# Side chains at the interface of a minibinder

The target is riboflavin biosynthesis intermediates N-glycosidase.

Target sequence: MDIGSGKGYLASALSNFAPHPFVLDGIQIASMEGFLQSLKFSNPEMQKHVCTLVGRVAKAKGRGKNWQRTGKLYWNGQEIDRFSDDYQQLLNRAFEALYTQNEAARKALLASGDAVLEHSIGKENPKDTVLTRSEFCSRLMRLRERFRKEVRLR

Starting minibinder sequence: MKISEAEVEKLAKEKGMSTEQARAFVEAALEGNPHAKTEEELFRMIRKFYTAEEIRDIVREAQ

This is the structural model for those sequences.
């Protein structure tokens, strides 16, 4: 199943563009895309603003930021190397927060069943993106499996 | 929410762009910022966080 906005209900609901709010480290986030683009801004007030964005505007706000030159991202007053284990742990916490807090997101993830999740328009080189296809799809499938086990134990 | 044409014209003047460009951006911002609940909040947010260059870039991508 290929994830993307405008690809029908399930594929669009799993997109990072989806307006599925969550809280991470006390910060209100309107979409995963808003969170991901916010990582490009060191200014805390701008970062909080970008966290409130969804969809195309969220993506467009981050487009002009040249984080690739330094490989540095920013979250909650901390500078984080894009290639560090700390960044991967931040991604883990963000995806965990979204899918545990947002029922619509979690229901869409469970509704994808056993489908292999793909993101054909995404990038695979971590030098080119804050979230690669593998980083994205593998997290969704791991969370889906965990939630399926929790449903079975109820 | 209703967007007054006077506020769109004011934004266009402040940012040095056509009223058509400003209107296109305001429509995009309405869609992309679901937590703004009033016209006043929306225009305050736009003035605070977006440069004229960013507005033009966002409008250009929509075309």
């Amino acid at each position: 199943m290929d994830i993307g906005s405008g690809k029908g209900y399930l594929a669009s609901a799993l997109s990072n563009f989806a307006p599925h709010p969550f809280v991470l480290d006390g910060i209100q986030i309107a979409s995963m895309e808003g969170f991901l683009q916010s990582l490009k801004f060191s200014n805390p007030e701008m970062q909080k603003h970008v966290c409130t964005l969804v969809g195309r505007v969220a993506k467009a706000k981050g487009r002009g930021k040249n984080w690739q030159r330094t490989g540095k991202l920013y979250w909650n007053g901390q500078e984080i190397d894009r290639f560090s284990d700390d960044y991967q742990q931040l991604l883990n916490r963000a995806f965990e927060a979204l899918y545990t807090q947002n029922e619509a997101a979690r229901k869409a993830l469970l509704a994808s069943g056993d489908a292999v999740l793909e993101h054909s328009i995404g990038k695979e080189n971590p030098k080119d993106t804050v979230l690669t296809r593998s980083e994205f799809c593998s997290r969704l499938m791991r969370l889906r499996e965990r939630f399926r086990k929790e449903v079975r134990l109820r | 929410m209703k967007i007054s044409e006077a506020e769109v014209e004011k934004l266009a003047k402040e940012k040095g762009m056509s009223t058509e460009q400003a209107r296109a951006f305001v429509e995009a911002a309405l869609e992309g910022n679901p937590h703004a609940k009033t016209e006043e909040e929306l225009f305050r947010m736009i003035r605070k966080f977006y440069t004229a260059e960013e507005i033009r870039d966002i409008v250009r991508e929509a075309q």

Every structure and every effect on binding described here is computed, not measured.

## Round 1: G32Q

Gly32, in the binder's second helix, makes a backbone-to-backbone hydrogen bond with target Val54. Should G32Q be a priority when choosing which binders to make?

Prediction: Yes, modelled binding rises over the starting design, and this variant becomes the current lead. Gln32 hydrogen-bonds to the backbone of target Val54 and rests against Val54 and Val57. Binder Ile58 also gains contact with Val57, while binder Pro34 leaves Val54. Glutamine probably helps by covering a nonpolar patch while still supplying a hydrogen bond.

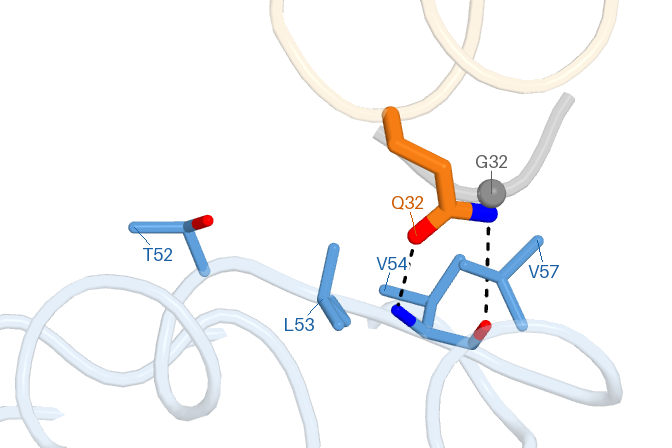
G32Q, with the old residue in gray, the new one in orange, and target Thr52, Leu53, Val54 and Val57 in blue. These views use one predicted model apiece and draw its polar contacts as dashes; the discussion ignores those that don't recur across predictions.

## Round 2: A62V

Ala62, in the binder's fourth helix, only grazes target Arg56. How does A62V affect recognition of the target?

Prediction: Recognition is expected to improve greatly, and A62V joins the current lead. Val62 lightly brushes target Arg56 and Val57, and binder Glu61 now meets target Ala60. The larger side chain may help seat this end of the helix, though such light contacts do not explain the size of the gain.

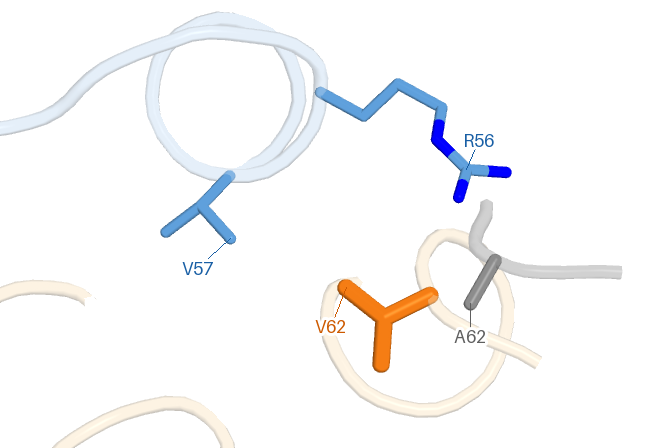
A62V beside target Arg56 and Val57.

## Round 3: E54W

Glu54, in the binder's fourth helix, lies against target Lys61 and forms a salt bridge with it. Does the E54W variant bind more tightly than the current lead?

Prediction: No, it is predicted to bind far less tightly and is set aside. The variant cannot be placed reliably on the target, so its contacts are unknown. A likely cause is that tryptophan has no negative charge to pair with the lysine.

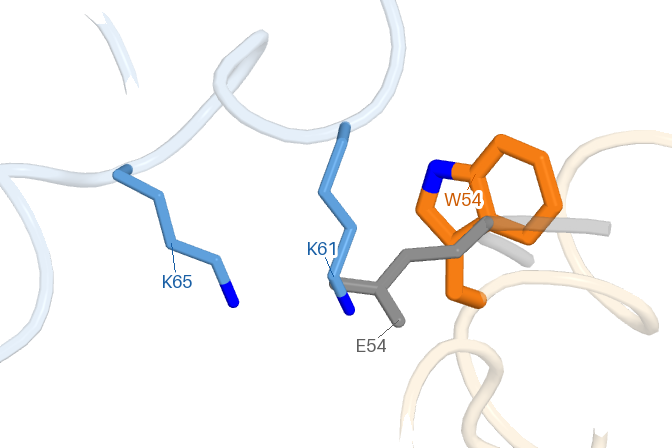
E54W laid onto the earlier design's pose, with target Lys61 and Lys65.

## Round 4: N33F

Asn33 sits in a binder loop and has no consistent contact with the target in the current lead. What does N33F do to binding?

Prediction: It impairs computed binding, so Asn33 stays. Phe33 reaches target His49 and Leu53, and binder Val62 gains a backbone hydrogen bond to target Arg56. However, binder Gln32 loses its contact with Leu53, and binder Met45 loses His49. The ring seems to compete for surface that other binder residues already cover.

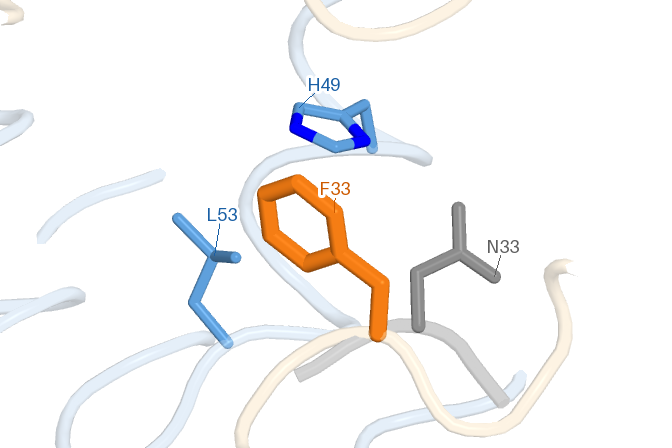
N33F near target His49 and Leu53.

## Round 5: F49D

Phe49, in the binder's third helix, nestles against target Glu45, Met46 and His49, and its backbone hydrogen-bonds to target Lys61. Does F49D deserve priority?

Prediction: No, predicted binding falls sharply, and the current lead stands. No dependable bound arrangement emerges. Aspartate removes a broad nonpolar surface and would put a negative charge near target Glu45, and either change could account for the loss.

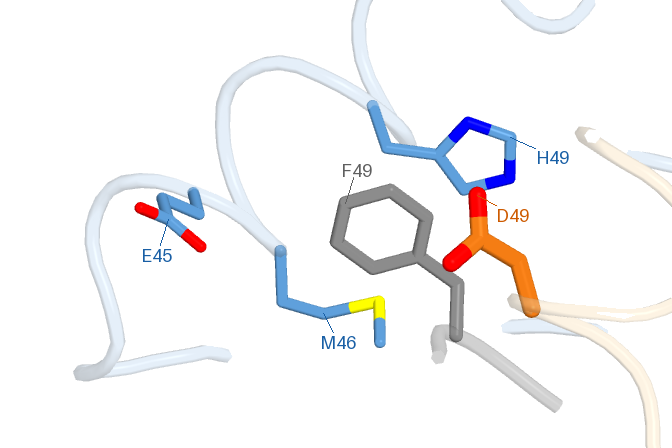
F49D with target Glu45, Met46 and His49.

## Round 6: Q32D

In the current lead, binder Gln32 touches target Leu53 and Val57 and hydrogen-bonds to the backbone of Val54. What effect does Q32D have on recognition?

Prediction: Recognition suffers badly in the model, so Gln32 is kept. Asp32 contacts target Val54 and Val57, but the hydrogen bond and the Leu53 contact are gone. Aspartate is shorter and lacks glutamine's hydrogen-bond donor, and its charge is probably costly to bury against valines.

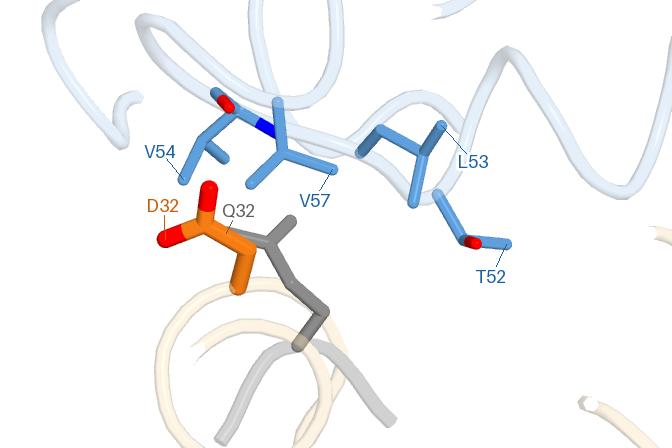
Q32D alongside target Thr52, Leu53, Val54 and Val57.

## Round 7: Q32Y

Q32Y puts an aromatic ring where binder Gln32 spans target Leu53 and Val57 and bonds to the Val54 backbone. Does this variant hold the target more tightly than the current lead does?

Prediction: No, it is expected to bind less tightly and is not carried forward. Tyr32 leans on target Val54 and Val57 without the hydrogen bond. A neutral ring may suit this patch better than aspartate does, but packing alone apparently cannot match glutamine.

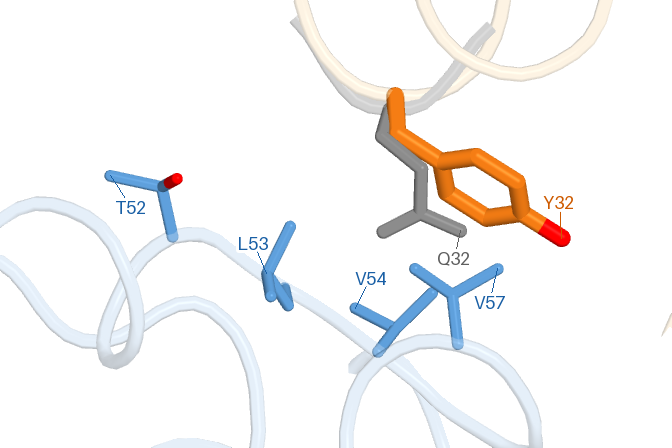
Q32Y with target Thr52, Leu53, Val54 and Val57.

## Round 8: E61D

Glu61, in the binder's fourth helix, rests on target Arg56 and Ala60, makes a backbone hydrogen bond to Arg56 and forms a salt bridge with Arg63. Can you explain what E61D does to binding?

Prediction: It weakens modelled binding, and Glu61 remains. Asp61 keeps the salt bridge, the hydrogen bond and the Ala60 contact, but no longer packs against target Arg56. Since the charge is unchanged, glutamate's extra methylene probably matters for reach and packing.

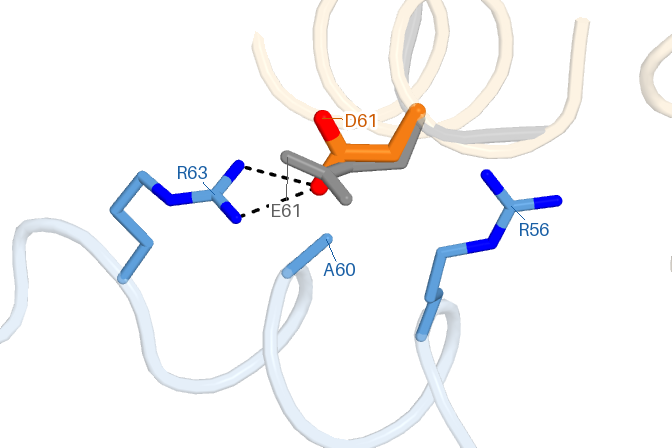
E61D among target Arg56, Ala60 and Arg63.

## Round 9: E54K

Binder Glu54 lies along target Lys61 and pairs with its charge. Should E54K be high on the list of variants to make?

Prediction: No, computed binding drops steeply, and the mutation is dropped. Lys54 hydrogen-bonds to the backbone of target Ala60, but the salt bridge is lost. Elsewhere, binder Gln32 leaves target Leu53 and now bonds to Val54 backbone to backbone, while binder Asn33 and His35 meet target Leu53 and Thr52, respectively. Replacing attraction to Lys61 with repulsion may shift how the whole binder sits.

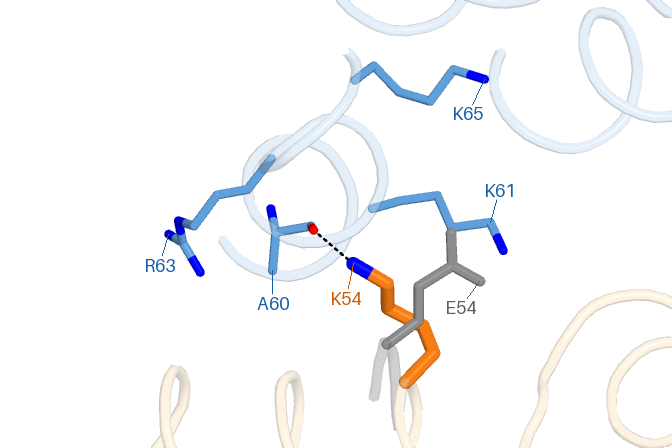
E54K near target Ala60, Lys61, Arg63 and Lys65.

## Round 10: Q32G

Binder Gln32 contacts target Leu53, Val57 and the Val54 backbone. How well does the binder recognize the target when Q32G restores the starting residue?

Prediction: Recognition is predicted to suffer, so the current lead is unchanged. Gly32 makes only a backbone-to-backbone hydrogen bond with target Val54, and binder Ile58 loses target Val57. Binder Pro34 and His35 pick up target Val54 and Thr52, and binder Val62 adds a backbone hydrogen bond to target Arg56. These gains apparently cannot replace the glutamine side chain, in agreement with round 1.

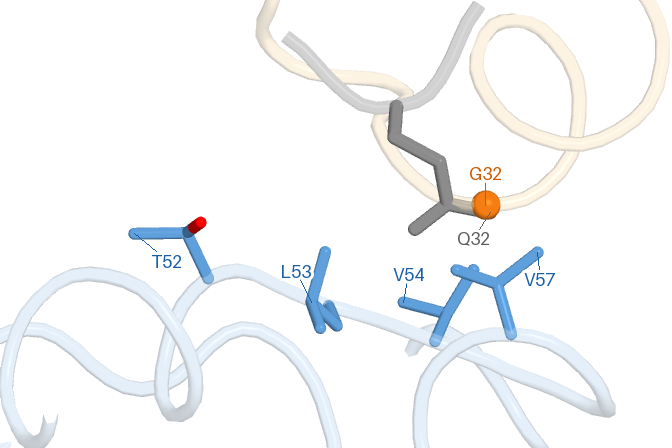
Q32G beside target Thr52, Leu53, Val54 and Val57.

## Round 11: Y50Q

Tyr50, in the loop between the binder's third and fourth helices, hydrogen-bonds to target His49 and lies against His49 and Lys61. Does Y50Q give tighter binding than the current lead?

Prediction: No, binding is expected to be much weaker, and Tyr50 is retained. The model finds no convincing placement for the variant. Glutamine can form hydrogen bonds too, so the loss suggests that this site depends on the reach and flat surface of the ring.

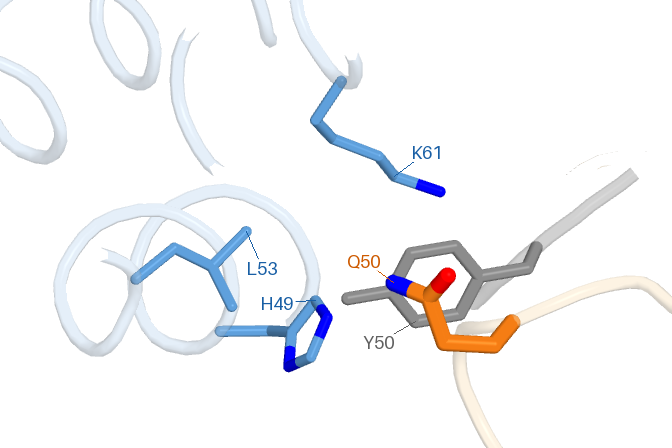
Y50Q with target His49, Leu53 and Lys61.

## Round 12: E61W

Binder Glu61 touches target Arg56 and Ala60, with a backbone hydrogen bond to Arg56 and a salt bridge to Arg63. What happens to binding with E61W?

Prediction: Modelled binding is impaired, and the mutation is not adopted. Trp61 covers target Lys59, Ala60 and Arg63 but gives up the salt bridge and the Arg56 contacts. Binder Asp57 takes over the bridge to Arg63, and binder Val62 settles against target Arg56 and Val57. This rearrangement seems to compensate only in part.

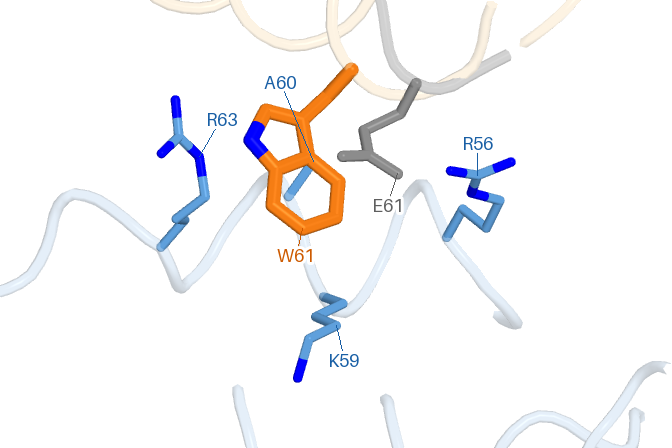
E61W among target Arg56, Lys59, Ala60 and Arg63.

## Round 13: E54L

Binder Glu54 offers target Lys61 both a packing surface and an opposite charge. Is E54L worth prioritizing?

Prediction: No, predicted binding falls a long way, so Glu54 stays. The variant has no trustworthy position on the target. Leucine is close to glutamate in size and is comfortable in helices, so, taken with the tryptophan and lysine variants, this points to the negative charge as the feature that matters.

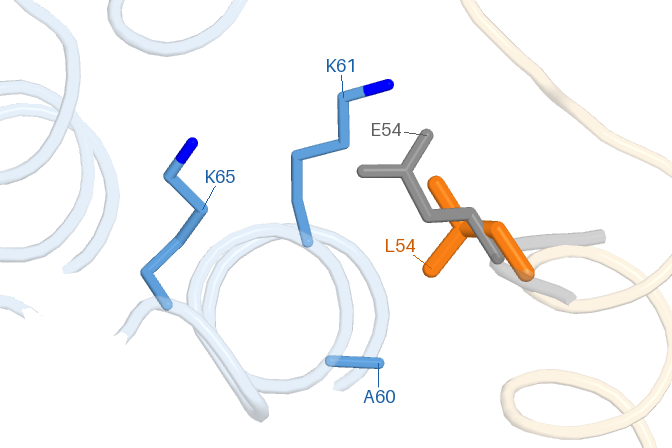
E54L near target Ala60, Lys61 and Lys65.

## Round 14: I58S

Ile58, in the binder's fourth helix, presses against target Val57. How does I58S change recognition of the target?

Prediction: Computed recognition deteriorates severely, and the current lead holds. The bound structure is too uncertain to read contacts from. Serine is small and polar, so it probably leaves a gap where isoleucine made a hydrophobic contact.

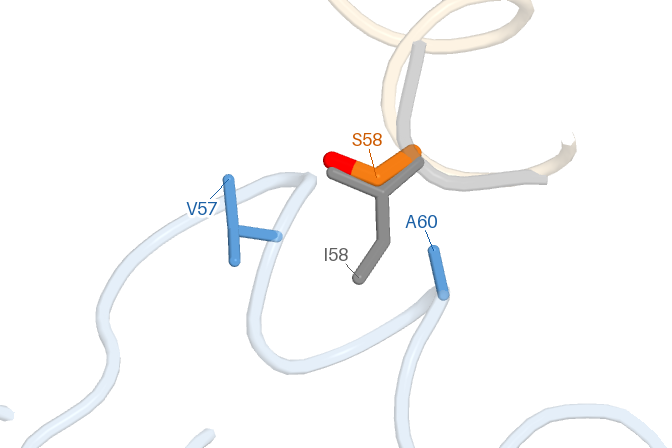
I58S laid onto the earlier design's pose, with target Val57 and Ala60.

## Round 15: A29M

Ala29, in the binder's second helix, makes no lasting contact with the target. Does the A29M variant bind more tightly than the current lead?

Prediction: Yes, it is predicted to bind more tightly and becomes the current lead. Met29 just reaches target Val57. Its long, flexible side chain may extend the nonpolar cover around that valine, although so faint a contact leaves the reason uncertain.

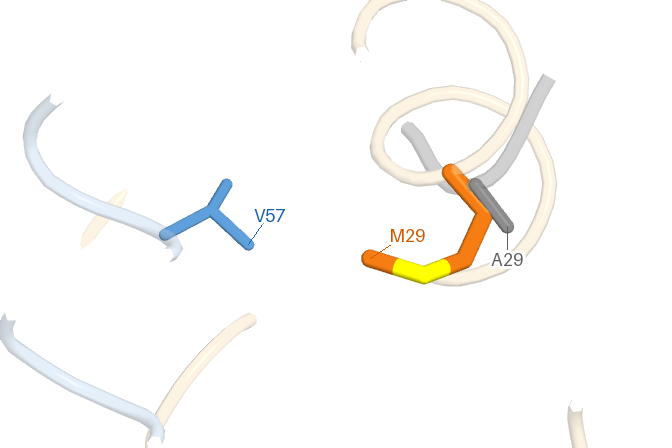
A29M beside target Val57.

## Round 16: I58L

In the current lead, binder Ile58 sits against target Val57 and Ala60. What does I58L do to binding?

Prediction: It greatly impairs modelled binding, so Ile58 is kept. Leu58 touches the same target residues, while binder Glu61 loses its contact with target Ala60. Leucine branches one carbon farther from the backbone and may fit differently, but the contacts alone do not account for so large a drop.

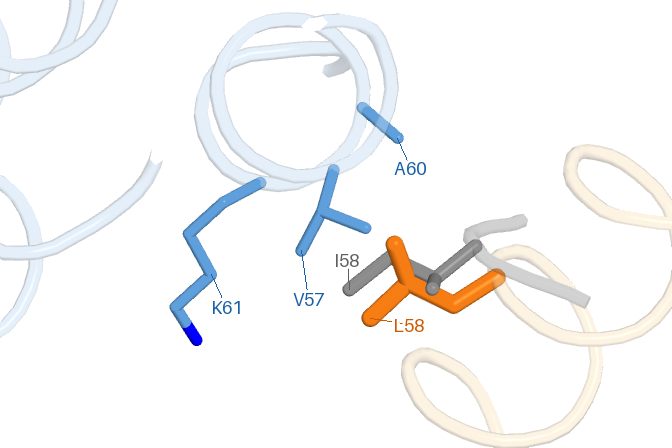
I58L with target Val57, Ala60 and Lys61.

## The highest-ranked design

The best variant in the series carries A29M, G32Q and A62V, and its predicted binding is far better than that of the starting design.

Final sequence: MKISEAEVEKLAKEKGMSTEQARAFVEAMLEQNPHAKTEEELFRMIRKFYTAEEIRDIVREVQ

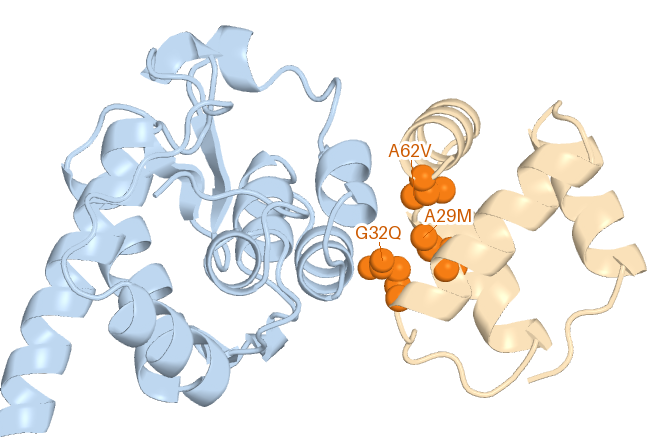
The whole final complex, with the target in pale blue, the binder in pale orange and the side chains changed by A29M, G32Q and A62V as orange spheres.

## What this target wants from a binder

The predictions favor a binder that covers the nonpolar patch formed by target Leu53, Val54, Val57 and Ala60. At binder position 32, glutamine does best of the residues tried, combining packing with a hydrogen bond to the target backbone. Position 58 calls for isoleucine, with even leucine faring poorly. At the edge of the patch, methionine at 29 and valine at 62 are preferred to alanine, despite their light contacts.

Around target His49, the predictions favor the binder's aromatic Phe49 and Tyr50. Nearby, binder Met45 touches His49 and binder Lys48 forms a salt bridge with target Glu45, though neither was varied. Opposite target Lys61 and Arg63, glutamate is favored at binder positions 54 and 61, respectively, with 54 the more sensitive.

The predictions argue against removing or reversing the charge at binder position 54, shortening or enlarging Glu61, placing an acid at 32, or exchanging Phe49, Tyr50 or Ile58 for smaller polar residues. They also disfavor phenylalanine at 33, where new contacts come at the expense of existing ones.